# Substitutions in a helical minibinder against a bacterial thioredoxin

The target was thioredoxin from Candidatus Tremblaya phenacola, a member of a family of small redox proteins. The site was a patch formed by a short helical stretch and neighbouring loops, and the binder was a 75-residue miniprotein.

Target sequence: MSNYNITHLNDECFDKKIKELKGLGLVVFWAEWCGSCKLMFSVLNELIKELNIKVSIAKVNIDENNITAVKYEIRSIPTLLLFHDGKLIDNKIGALSKEQLKELITKGLNSN

Starting binder sequence: SPSPVETIFRMAAEDKNPQLRRDARRLARRSRKHAGSPRLIRVAVKLHSARIAGASPERLAAIVAELFDVVDELQ

Modelled complex:
Amino acid sequence: MSNYNITHLNDECFDKKIKELKGLGLVVFWAEWCGSCKLMFSVLNELIKELNIKVSIAKVNIDENNITAVKYEIRSIPTLLLFHDGKLIDNKIGALSKEQLKELITKGLNSN
Amino acid sequence: SPSPVETIFRMAAEDKNPQLRRDARRLARRSRKHAGSPRLIRVAVKLHSARIAGASPERLAAIVAELFDVVDELQ
């Protein structure tokens, strides 16, 4: 069982949680039937432990949270949205490698 | 701000499948006055979820037919 720092967000709380977010946040849109999503979460969990990263990580199940998925125009999964202080600063479509995830997070941390 | 229905049909109008594009454009026009209908929202969300999941053309066509039925009933 691994619950390290990955929060489930839903249609009811998403906007409030993002608005209150301080610093860097990574939101992953996923579904239970998405194998590449699950593999990417494994990599993310590993990366969090290895790097002691100051990033908030959340996931949104698109089957349970259709309104949020539509609001952000999610067309495929996985899709990653990167927020800084509540503002969307980047998005990536498709599963990312460990190196790509590190790169995305590092770039976000250096963003002004 | 656009309703979920407006957003869903705009995205479907950009699909690779030309029949779906045409249907989505028709649905967008015919549903304009009803974009807030909970019934229409529910079926439109079903279309979008099916598209993300890679549903067969037959499954998508069935949902589109349901959408036209809903729009016709709301007229």
């Amino acid at each position: 069982m691994s619950n390290y720092n990955i929060t489930h967000l839903n249609d009811e709380c998403f906007d409030k949680k993002i608005k209150e977010l301080k610093g860097l946040g990574l939101v992953v849109f996923w579904a239970e039937w998405c194998g590449s999503c699950k593999l990417m979460f494994s990599v993310l969990n590993e990366l969090i432990k290895e790097l002691n990263i100051k990033v908030s990580i959340a996931k949104v199940n698109i089957d349970e949270n259709n309104i949020t998925a539509v609001k952000y125009e999610i067309r495929s999964i996985p899709t990653l949205l990167l927020f800084h202080d509540g503002k969307l600063i980047d998005n990536k479509i498709g599963a990312l490698s460990k190196e790509q995830l590190k790169e995305l997070i590092t770039k976000g941390l250096n963003s002004n | 701000s656009p309703s979920p229905v407006e957003t869903i049909f705009r995205m479907a109008a950009e699909d690779k499948n030309p029949q779906l594009r045409r249907d989505a454009r028709r649905l967008a026009r015919r549903s304009r006055k009803h974009a807030g209908s909970p019934r229409l929202i529910r079926v439109a969300v079903k279309l979008h979820s099916a598209r993300i999941a890679g549903a067969s053309p037959e499954r998508l066509a069935a949902i589109v037919a349901e959408l036209f039925d809903v729009v016709d009933e709301l007229q």

On the target, the helical part of the site comprised N66, I67, A69 and V70, while loops supplied W33, I62, D63 and the run from E73 to I77. The starting binder presented P4, T7, I8, R10, M11 and E14 from helix 1, and V45, H48, S49, I52 and A53 from helix 3.

All structures and binding outcomes described here were computed, and none was measured. Each variant was made from, and compared with, the best design up to that point, called the current lead.

## P4M and K16R

The variant carrying P4M and K16R ranked higher than the starting design. In helix 1, P4 had rested against target I67, whereas the longer, flexible methionine also reached N66 and V70. Loop position 16 made no lasting target contact as either lysine or arginine. Wider packing by M4 was the likelier explanation, although the substitutions were not tested separately. Both were carried forward in the current lead.

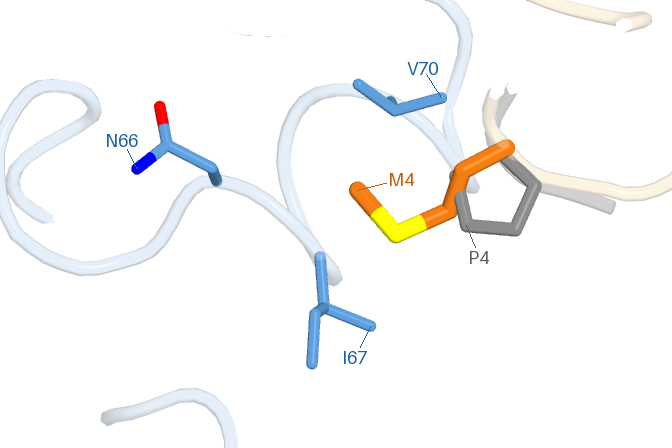
P4M beside target N66, I67 and V70, with the old side chain in gray, the new one in orange and target residues in blue. Only one of the repeated predictions is pictured each time, with dashes for its possible hydrogen bonds; a bond that most other predictions lack is treated as absent in the text.

## R10V and E14L

Together, R10V and E14L greatly reduced predicted binding. In the current lead, binder R10 formed a salt bridge with target E73, despite lying near the like-charged R75, and binder E14 paired with R75. Neither hydrophobic replacement kept a stable contact, and the binder adopted a different pose. The charge pairs may have helped to hold helix 1 in register, so that removing both let it shift.

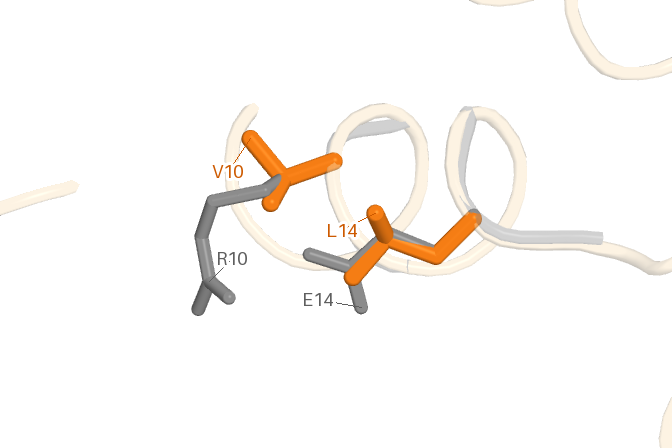
R10V and E14L, with the old binder laid onto the new pose and no target residue near enough to draw.

## E14D and I52E

The combination of E14D and I52E ranked far lower, and no binding arrangement could be modelled reliably. Aspartate kept the charge that had paired with target R75 but had a shorter reach. In helix 3, I52 had nestled among target W33, I62, R75, S76 and I77. Burying a carboxylate in that largely nonpolar pocket was probably costly, though either substitution could have contributed.

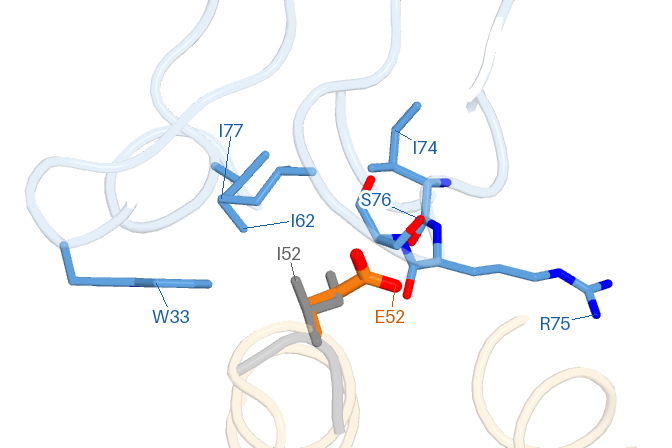
I52E among target W33, I62 and I74 to I77, with the variant laid onto the earlier design's pose.

## Q19E

Q19E alone made a much poorer predicted binder, whose placement on the target was uncertain. Q19 lay in helix 2 and had no persistent contact with the target, so the contacts did not explain why an added negative charge there mattered.

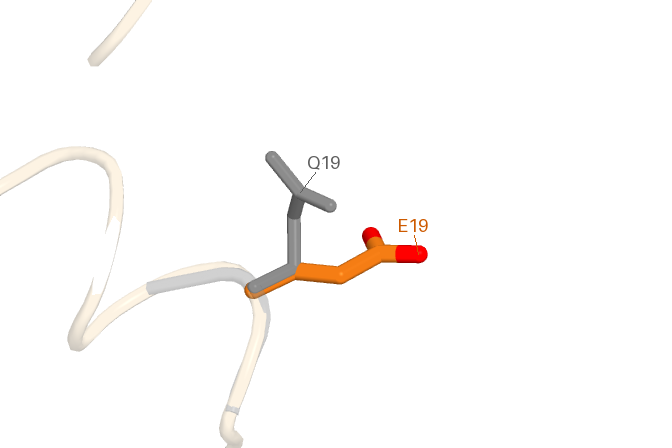
Q19E laid onto the earlier design's pose, with no target residue close enough to draw.

## R10K and I52F

With R10K and I52F, the design ranked far worse and lacked a dependable pose. Lysine retained the positive charge with which R10 had engaged target E73. Phenylalanine kept position 52 hydrophobic but replaced a compact, branched side chain with a broad ring. A poor fit in the pocket was plausible, but this pair did not isolate it.

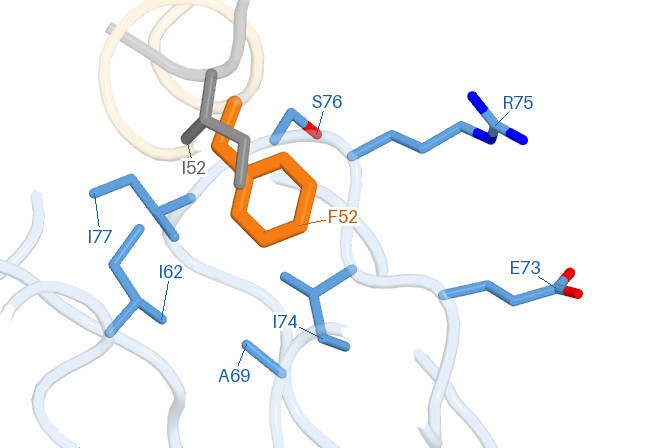
I52F with target I62, A69 and E73 to I77.

## E14K and I52K

The E14K and I52K variant underperformed severely in silico, leaving the binding geometry unresolved. E14K placed a positive charge where glutamate had paired with target R75, and I52K placed another at the pocket bordered by W33, I62 and I77. Both repulsion and charge burial could have been involved.

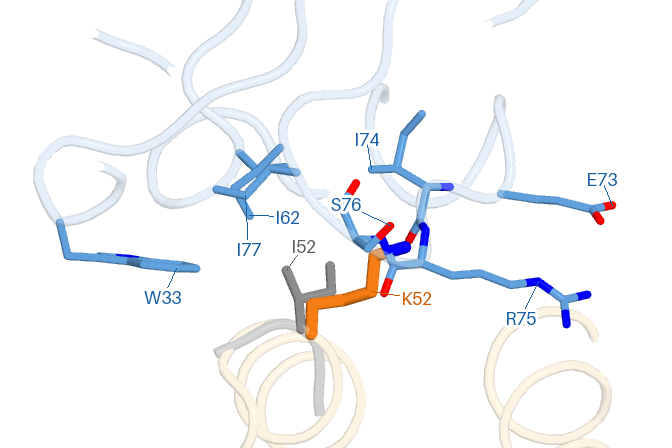
I52K near target W33, I62 and E73 to I77, with the variant laid onto the earlier design's pose.

## I8T

Predicted binding fell sharply with I8T, and the complex could not be modelled with confidence. Binder I8 had lain against target V70 from helix 1. Threonine is also branched, but it is smaller and carries a hydroxyl, so it probably offered a poorer nonpolar partner for the valine.

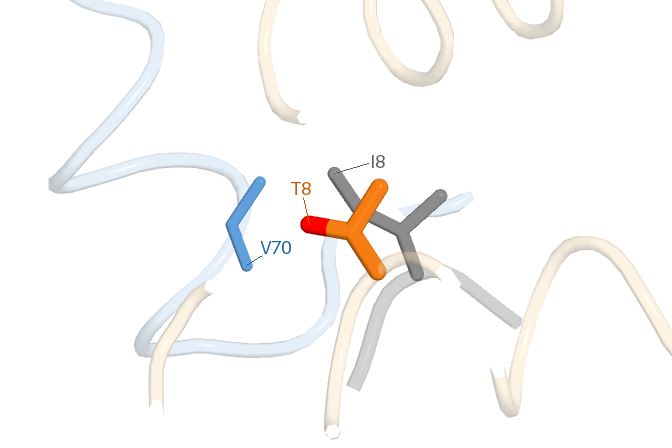
I8T beside target V70.

## I52A

I52A ranked far below the current lead and gave no trustworthy pose. Alanine introduced neither charge nor extra bulk, but it removed most of the side chain that had reached target W33, I62 and R75 to I77. This single substitution suggested that the pocket needed to be filled.

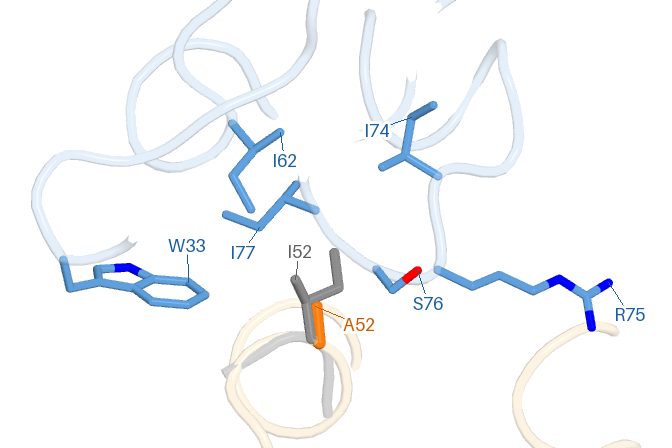
I52A facing target W33, I62 and I74 to I77, with the variant laid onto the earlier design's pose.

## R10L

On its own, R10L produced a far poorer predicted binder with no well-defined position on the target. Leucine removed the like-charge approach to target R75, but it also could not form the salt bridge to E73. The attraction to E73 apparently mattered more than any repulsion from R75.

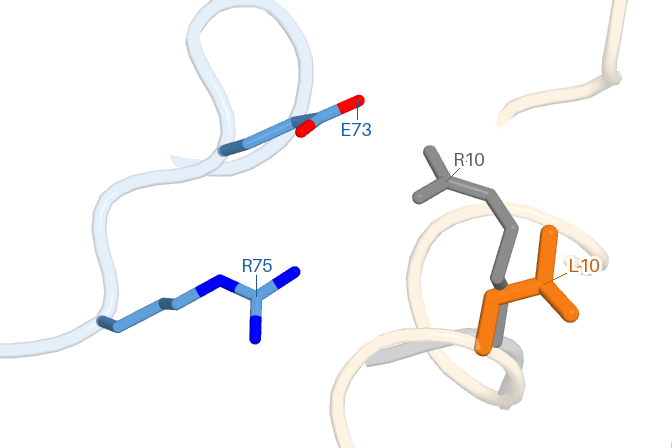
R10L with target E73 and R75.

## S37D and S49K

The variant with S37D and S49K outperformed the current lead in silico. Binder S49, hydrogen-bonded to target N66 in the starting design, only grazed it by this stage. The longer K49 hydrogen-bonded to N66 and to the backbone of D63, and also lay against that acidic residue. Nearby, binder H48 gained packing against target V70, and I52 against I74.

Loop position 37 stayed clear of the target before and after. The contacts therefore pointed to K49, without excluding an indirect effect of D37. Both substitutions joined the current lead.

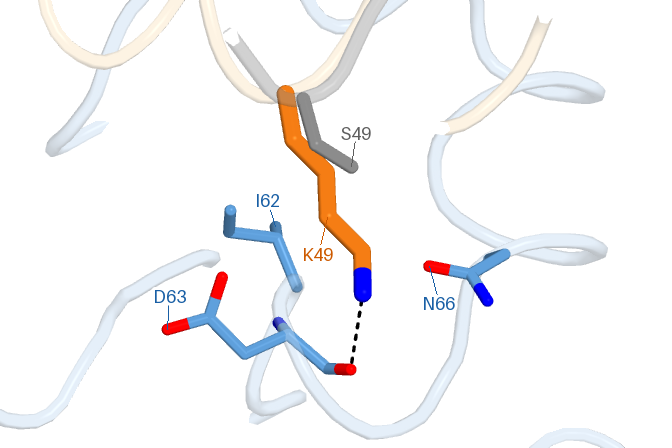
S49K with target I62, D63 and N66.

## E14A and A53V

Predicted binding was reduced by E14A and A53V. Alanine at position 14 gave up the salt bridge and merely brushed target R75. V53 leaned on target W33, as A53 had, but binder I52 lost its contact with I74. The decline could have reflected the missing charge pair, a disturbance from the bulkier neighbour of I52, or both.

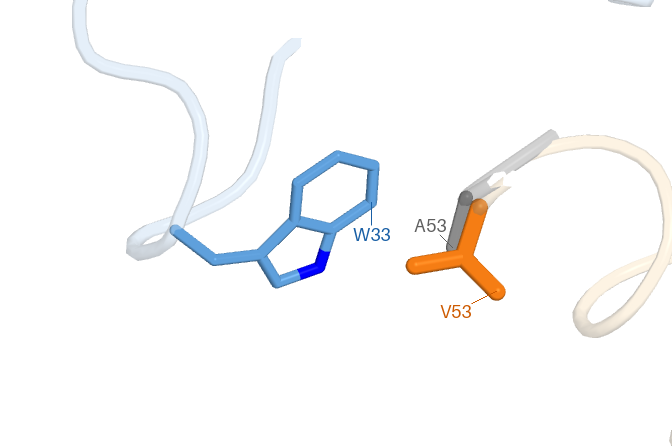
A53V against target W33.

## I52L

I52L ranked much lower than the current lead. Leucine still met target I62, I74, R75 and S76, but no longer reached W33 or I77. Since leucine and isoleucine are isomers that differ in branching, the pocket appeared to select for shape as well as size and hydrophobicity.

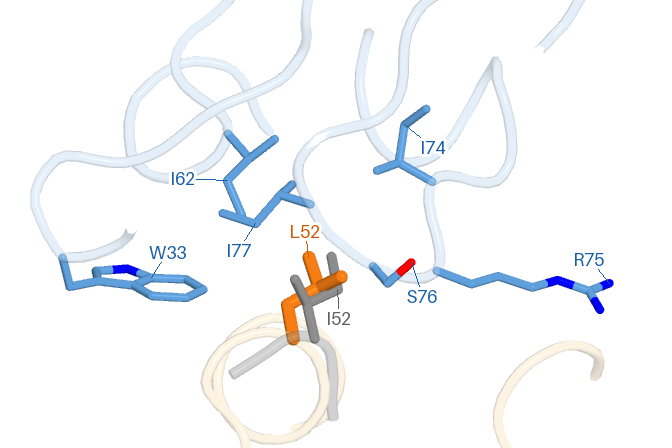
I52L among target W33, I62 and I74 to I77.

## H48R and I52L

Pairing H48R with I52L also ranked far worse, this time without a credible pose. Binder H48 had contacted target V70 and hydrogen-bonded to the backbone of I74, and arginine replaced its ring with a long, charged chain. Because I52L was already highly unfavorable alone, the effect of H48R could not be judged.

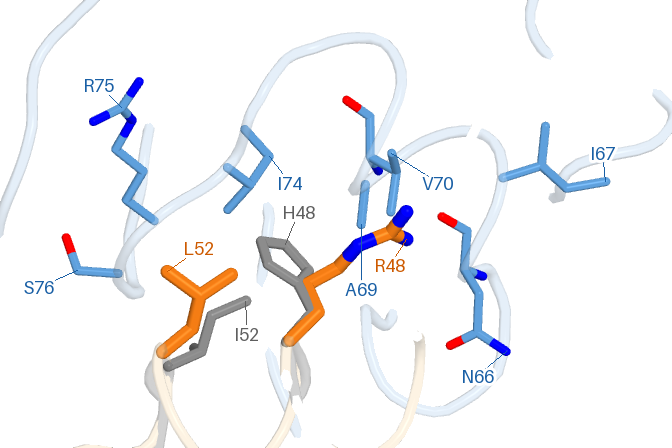
I52L and H48R near target N66, I67, A69, V70 and I74 to S76, with the variant laid onto the earlier design's pose.

## H48W

H48W improved predicted binding. Tryptophan preserved both the contact with target V70 and the hydrogen bond to the I74 backbone, while extending over I62, N66 and A69. Like histidine, it has a ring NH able to donate a hydrogen bond, and its larger surface probably filled this part of the site better. The variant became the current lead.

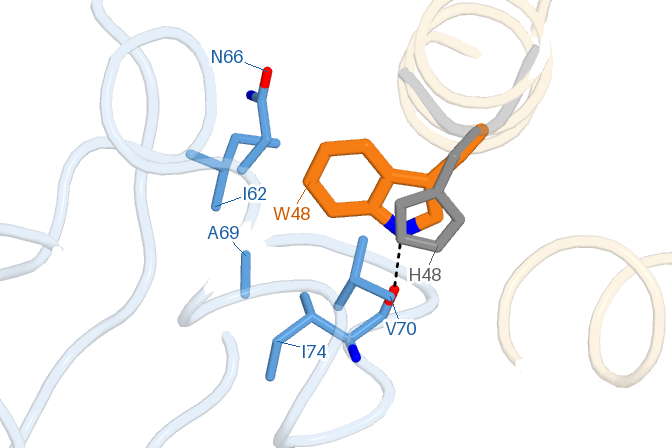
H48W with target I62, N66, A69, V70 and I74.

## K49V and A53R

K49V with A53R left predicted binding essentially unchanged. V49 lost the backbone hydrogen bond to target D63 and retained only a glancing contact, while R53 lay against W33 in place of alanine. Either both positions were permissive in this background, or a gain at one offset a loss at the other. Neither substitution was kept.

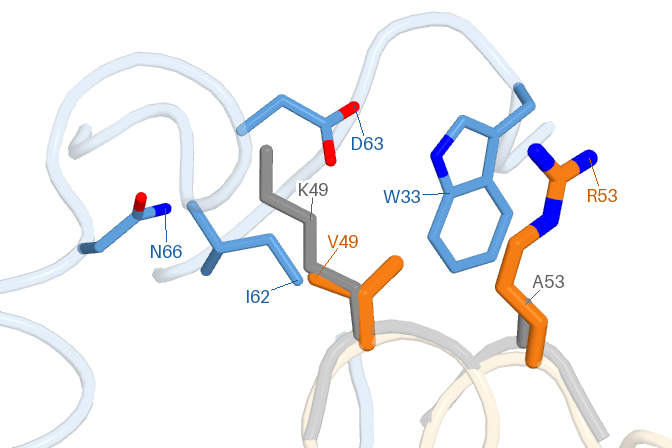
K49V and A53R with target W33, I62, D63 and N66.

## R10K and V45L

The R10K and V45L variant ranked about level with the current lead. K10 maintained the salt bridge to target E73 without the close approach to R75, and L45 touched N66 as valine had. Elsewhere, binder M4 lost contact with N66, and K49 with D63. The tolerance of lysine here suggested that I52F had driven the earlier decline of R10K with I52F, although the backgrounds differed. The current lead was retained.

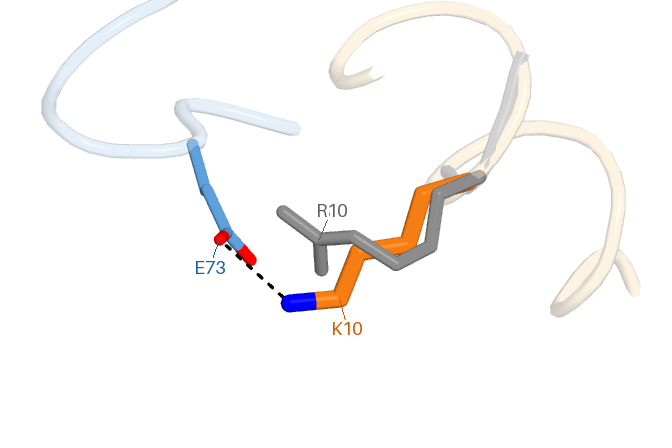
R10K beside target E73.

## M4I

M4I made no appreciable difference to the ranking. Isoleucine still covered target I67 and V70 but fell short of N66, which suggested that the N66 contact contributed little from this position. Methionine was kept.

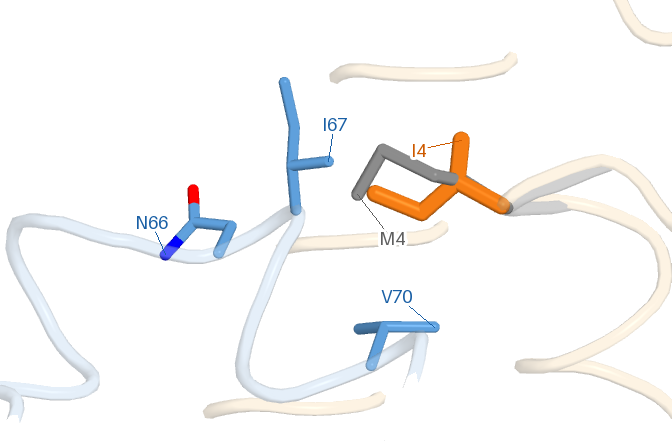
M4I with target N66, I67 and V70.

## The final design

The best design was the H48W variant, which also carried P4M, K16R, S37D and S49K. It ranked far higher than the starting design, and its interface was predicted with confidence.

Final binder sequence: SPSMVETIFRMAAEDRNPQLRRDARRLARRSRKHAGDPRLIRVAVKLWKARIAGASPERLAAIVAELFDVVDELQ

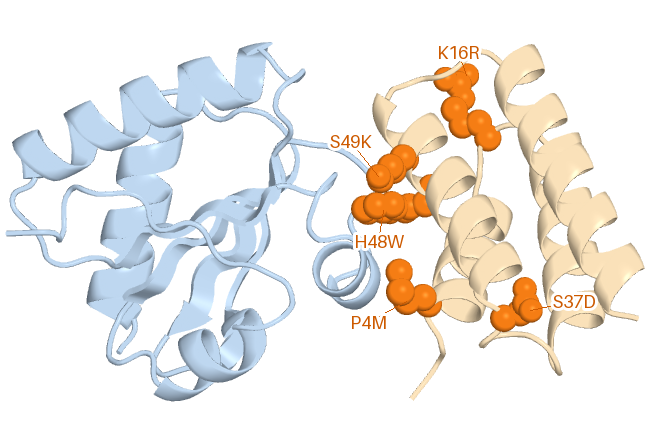
The final complex, with the target in pale blue, the binder in pale orange and side chains that differ from the start as orange spheres.

## What the predictions favored

The predictions favored an interface anchored by helix 3. Binder position 52 needed isoleucine in the pocket formed by target W33, I62 and I74 to I77, and every variant that replaced it ranked far lower. At position 48, tryptophan combined broad packing with a hydrogen bond to the I74 backbone. Lysine at 49 suited target D63 but did not appear essential, and positions 45 and 53 accepted larger side chains in some pairings.

Along helix 1, the predictions favored nonpolar side chains over target I67 and V70: methionine or isoleucine at position 4 and isoleucine at 8. T7 and M11, never varied, covered the stretch toward E73 and R75. Charges were best matched, with arginine or lysine at 10 facing target E73 and glutamate at 14 facing R75, although position 14 was never changed alone.

The changes to avoid were reshaping or charging position 52, putting a small polar residue at 8, and trading the salt bridges for hydrophobic side chains. Q19E was also strongly disfavored, a reminder that residues outside the interface were not necessarily free to change.